Designing a minibinder against a YdeI/OmpD-like protein

The target is a bacteriocin resistance YdeI/OmpD-like protein from Terracoccus luteus, or possibly one domain of it. The site spans several strands and nearby loops and helices, where arginines and a lysine lie among serines, threonines and hydrophobic side chains.

Target sequence: MRFTGELLATGGTTTGFEVPDPVVEALGGGGRPKVAVTVDGYRFRTSIARMGGRYLLGVSGQRRAESGMTAGSTYEVDLELDAAPREVQLPAELDEALVADADARTYFDSLSHSRRSRLALSVDGAKAEATRRRRVDAVMTALRERSVP

The starting binder is a helical protein of 94 residues: GREELRRFLEILLEVQFDYKGGDLADAVEDAVERLVENFDLDEEDPEASDFLGRIVFALSAGDIRKALEYLVDRYAPDDEELVEELLEIYERRQ

Predicted starting complex, target first:
């Protein structure tokens, strides 16, 4: 889906696009659709928000700096529904441990994306094999005990 | 109250906003899920739904101050210093 819109300054440092109701409806992703956004070849993923009777797509200052977008300028905005499942890329050692423990795997799969990412990063952030193994063991202990924060 | 808002701040600190530049939508979705759970929000309630929309917009725009303003306005509107206090804690721990 495409629309032409001004990047609005919405108060403080906040900027965003107002997305026309017909465009959101055509996407078919509900009231808070996850989208892949393209503006002048710059791509990013975000969510469209519903607030005050409007659909708004926020653009951070970092994204403005990376893309060259400026408040007050008009852009062609390309939107695609991001319906892909939320996946966390697992280090091989953690994946192997989870394959070997179906109960822990079921609990791991029930965790939020943020929690799953933190556990994966604790292993993936270690270079030494012995350190990676210790972190896998710690993750598996937390999963078996249901003690992930 | 203040305790609830500190709990929300811990949620924000644990969610990896703009982590590795690629997954802001996932981080925002996780923050919303944790807000709904920890504050027992009813997404069918129009006022709660609008509040969540405001949080999604602010976080998606990378404006943590605005997200805290919406939160304080809902849960501690008379505490004029709380936004700055929470923001200082957040920025110090980044």
């Amino acid at each position: 889906m495409r629309f032409t819109g001004e990047l609005l300054a919405t108060g403080g440092t906040t900027t965003g696009f107002e997305v026309p109701d017909p465009v959101v409806e055509a996407l078919g992703g509900g009231g808070r659709p996850k989208v892949a956004v393209t503006v002048d070849g710059y791509r990013f993923r975000t969510s469209i928000a519903r607030m005050g009777g409007r659909y708004l797509l926020g653009v951070s200052g970092q994204r403005r700096a990376e893309s060259g977008m400026t408040a007050g300028s008009t852009y062609e905005v390309d939107l695609e529904l991001d319906a892909a499942p939320r996946e966390v890329q697992l280090p091989a050692e953690l994946d192997e441990a989870l394959v070997a423990d179906a109960d822990a795997r079921t609990y791991f799969d029930s965790l939020s994306h943020s929690r799953r990412s933190r556990l994966a990063l604790s292993v993936d952030g270690a270079k030494a094999e012995a350190t990676r193994r210790r972190r896998v063991d710690a993750v598996m202990t937390a999963l078996r005990e249901r003690s992930v924060p | 109250g203040r305790e609830e808002l500190r709990r929300f701040l811990e949620i924000l600190l644990e969610v990896q906003f703009d982590y590795k530049g690629g997954d802001l939508a996932d981080a925002v979705e996780d923050a919303v899920e944790r807000l709904v759970e920890n504050f027992d929000l009813d997404e069918e309630d129009p006022e709660a739904s609008d509040f969540l929309g405001r949080i999604v917009f602010a976080l998606s725009a990378g404006d943590i101050r605005k997200a805290l303003e919406y939160l304080v306005d809902r849960y501690a509107p008379d505490d004029e210093e709380l936004v700055e206090e929470l923001l200082e804690i957040y920025e110090r721990r980044q």

All structures and binding effects here come from computation, and none is measured. Each mutant is built on the best design so far and compared with it. Target residues are labelled as such, and all others belong to the binder.

1. What happens with D23E in a loop, E29F in helix 2 and R54P in helix 3? Result: The mutant ranks about the same and is set aside. E23 preserves the salt bridge to target R45, and P54 touches target M51 as the arginine did. F29 gives up salt bridges to target K34 and R86 but lies against those residues and target T46 and S47, so packing may make up for lost charge pairing.

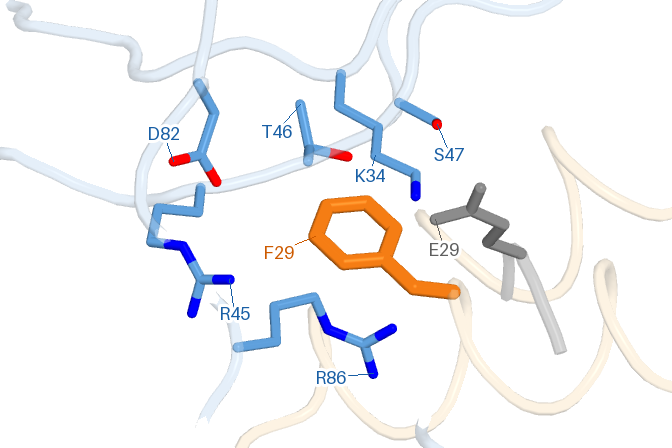
E29F near target K34, R45, T46, S47 and R86, with the old side chain gray, the new one orange and target residues blue. These views use one predicted model apiece and draw its polar contacts as dashes; the description keeps to bonds found in a majority of the models.

2. What does G53D do in helix 3? Result: The mutant is predicted to bind more tightly and becomes the best design so far. Glycine only grazes target A49, R50 and M51. Aspartate nestles against target R32, A49 and R50, forming a salt bridge with R32 and a hydrogen bond to the R50 backbone. A short carboxylate seems well placed to meet both a positive charge and a backbone donor.

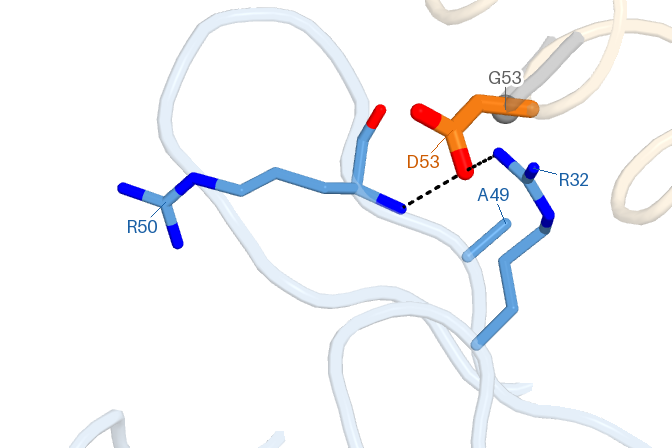
G53D beside target R32, A49 and R50.

3. How does the design respond to E43L in a loop and V56I in helix 3? Result: Its rank hardly moves, and neither substitution is kept. L43 loses the salt bridge to target R32. Valine touches target R32, S47 and A49, whereas isoleucine retains only A49. Binder S49 and L52 make new contacts with target R32, which may offset the losses.

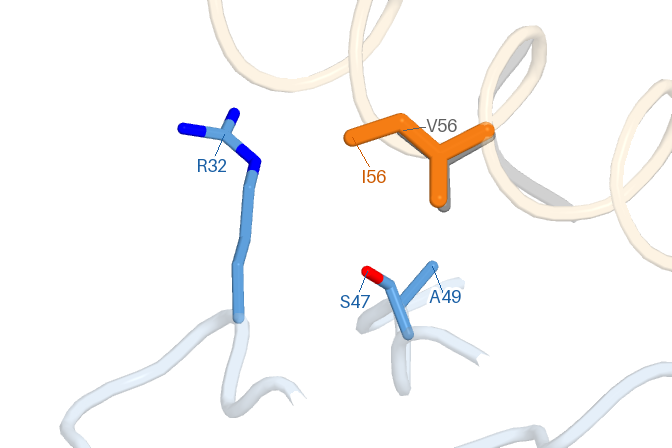
V56I with target R32, S47 and A49.

4. What follows from R34E in helix 2, S60R in helix 3 and D63L in a loop? Result: The modelled interface deteriorates sharply, and the mutant is discarded. Locally, much looks attractive. E34 replaces repulsion from target R115 and R118 with a salt bridge to R115, and R60 hydrogen-bonds to target T46 and S47, which serine only brushes. But L63 loses touch with target T14, the binder shifts, and D23 parts from target R45. A long cation may fit poorly against these strands, although no substitution can be blamed individually.

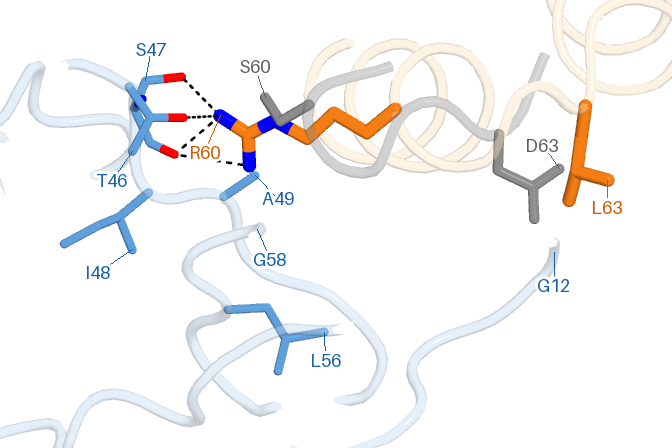
S60R and D63L, with target residues including T46, S47, A49, L56 and G58.

5. What about E14M in helix 1 together with F57Q in helix 3? Result: Predicted binding is much weaker, so both are dropped. M14 still touches target R118 but cannot form the glutamate's salt bridge. F57 covers target T10, M51, L56 and G58, while glutamine reaches only M51 and L56. Replacing an aromatic ring with a polar amide on this largely nonpolar patch is a plausible cause, though the lost salt bridge may contribute.

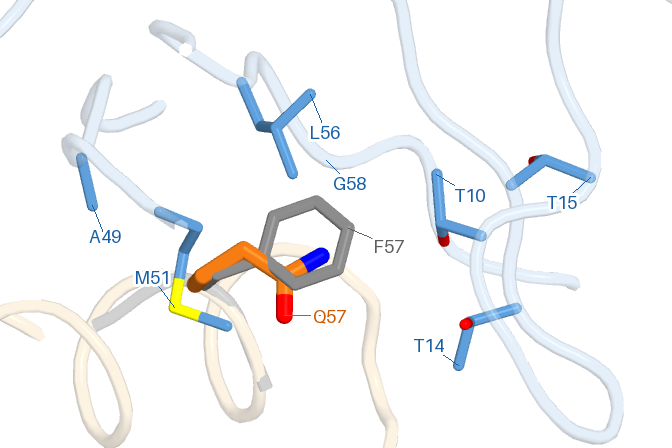
F57Q among target T10, M51, L56 and G58.

6. How does D53E, one methylene longer, fare in helix 3? Result: It ranks far worse, and aspartate stays. Glutamate keeps the salt bridge to target R32 and the hydrogen bond to the target R50 backbone. However, it no longer rests against target R32 and A49, and the backbone of binder S49 loses its hydrogen bond to target R32. These changes seem modest for so large a drop, but with charge conserved, side-chain length is the likely problem.

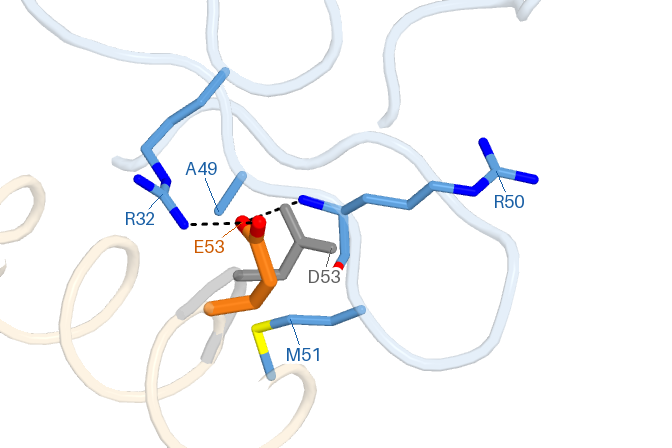
D53E next to target R32, A49, R50 and M51.

7. What is the effect of A25E in helix 2? Result: The modelled interface is about as good as before, and the mutant is not adopted. Glutamate keeps alanine's contacts with target R45 and T46 and adds hydrogen bonds to the side chain and backbone of target S47. Meanwhile, D26 loses its salt bridge to target K34, perhaps cancelling the benefit.

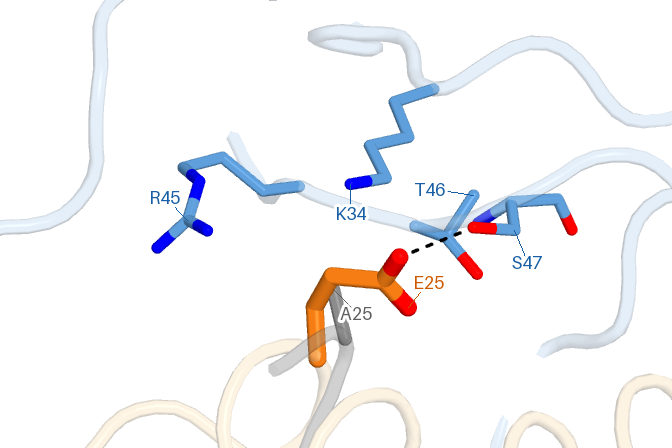
A25E with target K34, R45, T46 and S47.

8. And if A25E comes with D40G in a loop and K66L in helix 4? Result: The modelled interface improves, and all three substitutions carry forward. E25 again hydrogen-bonds to target S47, and D23 gains a salt bridge to target R63. Positions 40 and 66 make no lasting contact with the target before or after. Since A25E alone is neutral, one or both of the others appear to matter, possibly by adjusting the binder's own structure. The contacts do not show how.

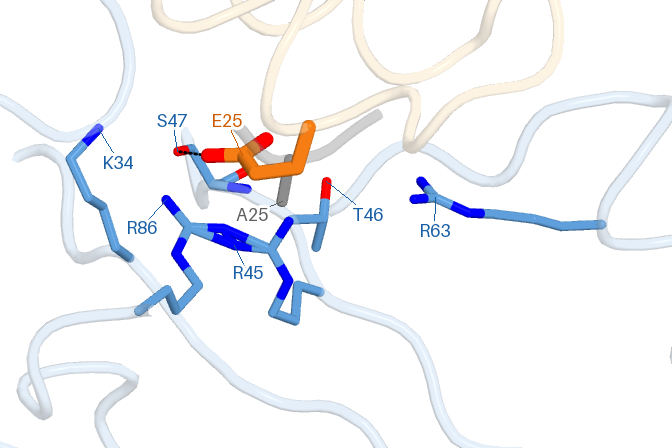
A25E with surrounding target residues, including R45, T46, S47 and R63.

9. Where do the loop substitutions Y19F and D63S lead? Result: This mutant ranks better and becomes the best design so far. Y19 lies against target L121, whereas F19 instead hydrogen-bonds through its backbone to target Q62. S63 gives up the aspartate's hydrogen bond to target T14 and only skims that residue, while A61 moves into contact with it. The loops may settle more comfortably, but the credit cannot be divided between the substitutions.

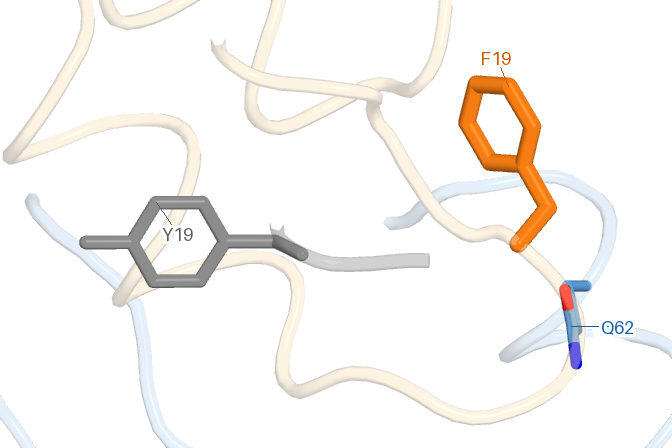
Y19F near target Q62, with the old binder superimposed on the new pose.

10. What comes of D23R in a loop with D30G and R34K in helix 2? Result: The mutant is predicted to bind more weakly and is left behind. R23 forfeits the aspartate's salt bridges to target R45 and R63. G30 loses the hydrogen bond to target S114, and K34 remains a positive charge close to target R118. Charge reversal beside arginines is a natural suspect, though glycine may also loosen the helix.

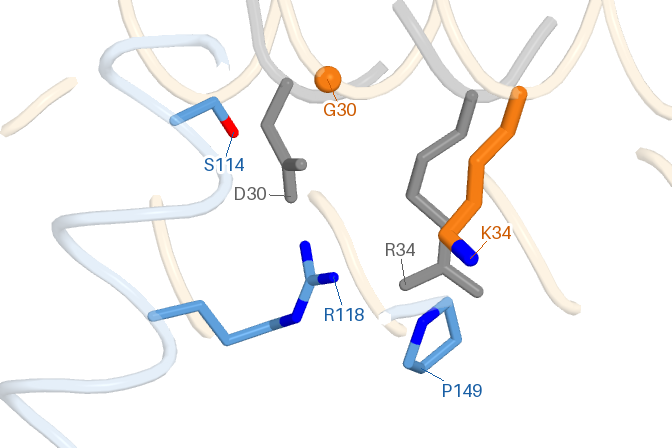
D30G and R34K near target S114, R118 and P149.

11. Does the loop substitution F17E make a difference? Result: The ranking is essentially unchanged, and phenylalanine stays. Neither side chain makes a persistent contact with the target. Added negative charge seems to offer little when it has no partner.

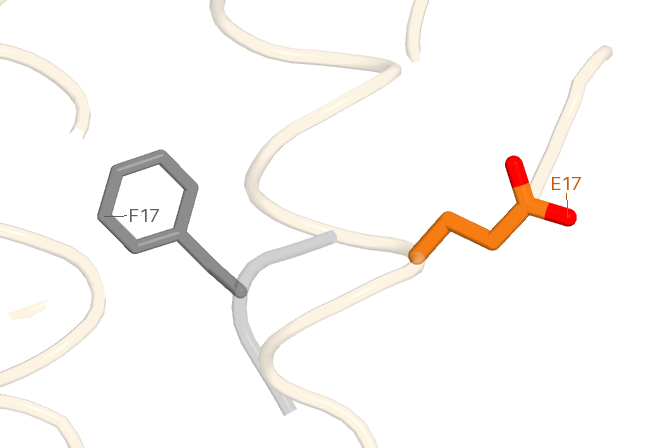
F17E with the old binder superimposed on the new pose and no target residue close enough to draw.

12. What happens when E25S in helix 2 accompanies D53G in helix 3? Result: The modelled interface deteriorates, and neither is retained. S25 touches target K34 and bonds to the target T46 backbone, but the hydrogen bonds to target S47 disappear. G53 loses the salt bridge to target R32 and the bond to the target R50 backbone. Undoing the gain of mutant 2 probably explains at least part of the decline.

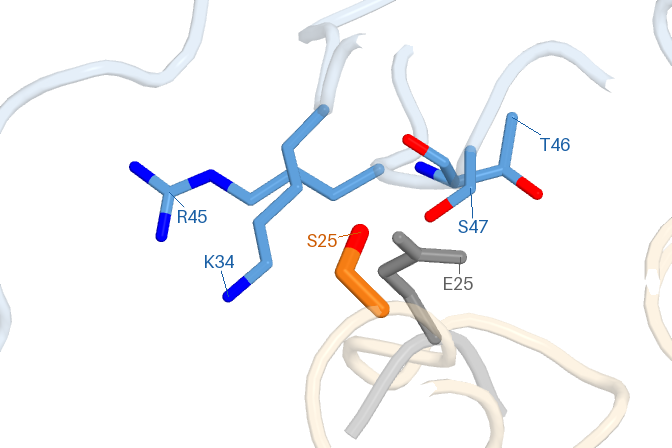
E25S alongside target K34, R45, T46 and S47.

13. How does D30Y behave in helix 2? Result: Predicted binding stays about level, so aspartate remains. Tyrosine exchanges the hydrogen bond to target S114 for one to target R118 and leans against target R115 and R118. Aromatic rings pair well with arginines, and this appears to be an even trade.

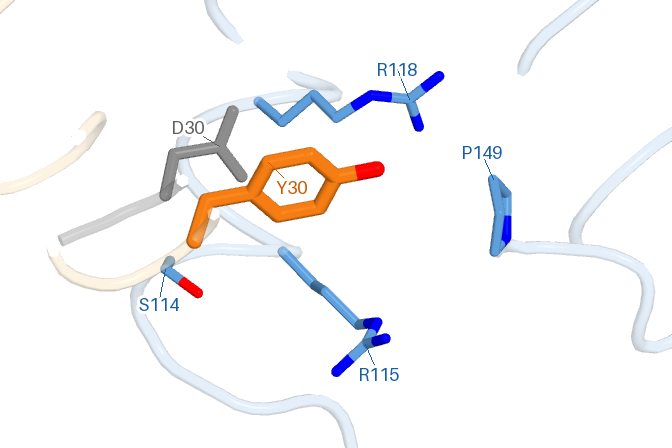
D30Y with target S114, R115, R118 and P149.

14. What do N38E in helix 2 and S49D in helix 3 bring? Result: The mutant ranks alongside the best design so far and does not replace it. Position 38 stays clear of the target. D49 keeps the backbone hydrogen bond to target R32 and adds a salt bridge. That arginine already pairs with binder E43 and D53, so another acid may be redundant.

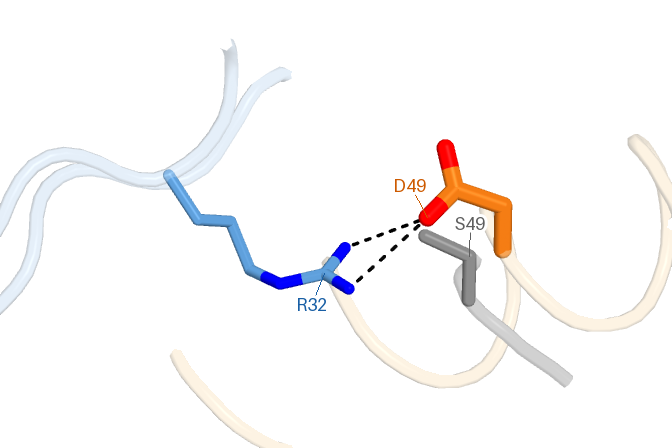
S49D beside target R32.

15. What is the outcome of D30Y in helix 2, S60D in helix 3 and I89E in helix 5? Result: There is no clear change in rank, and the mutant is not kept. Y30 lies along target S114, R115 and R118, while position 89 remains out of contact. D60 goes beyond serine's light touch to hydrogen-bond with target T46 and the target S47 backbone. The new bonds may merely repay the cost of taking a carboxylate out of water.

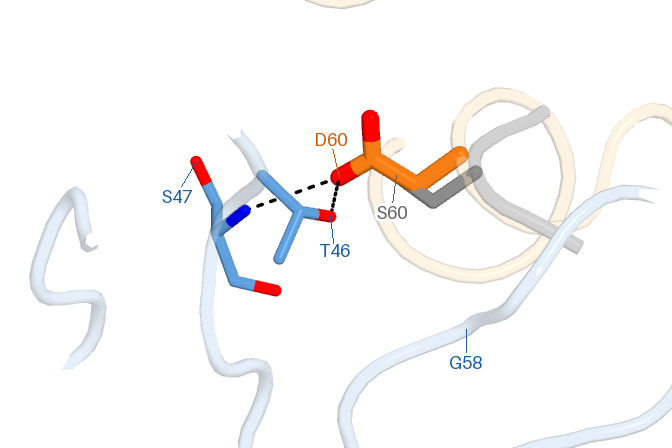
S60D with target T46, S47 and G58.

The best design overall is mutant 9, carrying Y19F, A25E, D40G, G53D, D63S and K66L. It ranks far better than the start, and its interface is predicted with confidence.

Final sequence: GREELRRFLEILLEVQFDFKGGDLEDAVEDAVERLVENFGLDEEDPEASDFLDRIVFALSAGSIRLALEYLVDRYAPDDEELVEELLEIYERRQ

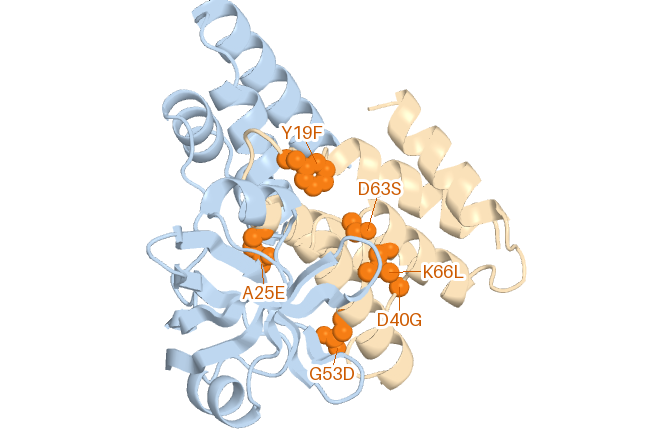
The final complex, with the target pale blue, the binder pale orange and side chains that differ from the start as orange spheres.

What does this target want from a binder? The predictions favor well-placed acids facing its positive charges. The clearest case is aspartate at binder position 53, reaching target R32 and the R50 backbone, where both glycine and glutamate do worse. Binder D23 pairs with target R45 and R63, D26 with target R45 and R86, and E37 with target R115. Binder E29 meets target K34 and R86, though a mutant with phenylalanine there holds its rank. Binder E25 hydrogen-bonds to target S47 but brings no gain alone.

Beside these acids, the models favor an aromatic ring at binder position 57, over target T10, M51, L56 and G58, with a branched hydrophobic residue at 56 against target A49. Position 30 accepts aspartate or tyrosine. F19 with S63, and G40 with L66 alongside E25, are supported only as combinations.

The predictions argue against changing the length of binder D53 and, less certainly because other substitutions come with them, against glutamine at 57 or arginine at 23 or 60. Extra acids bring no predicted gain when they lack a partner or join an arginine that is already paired.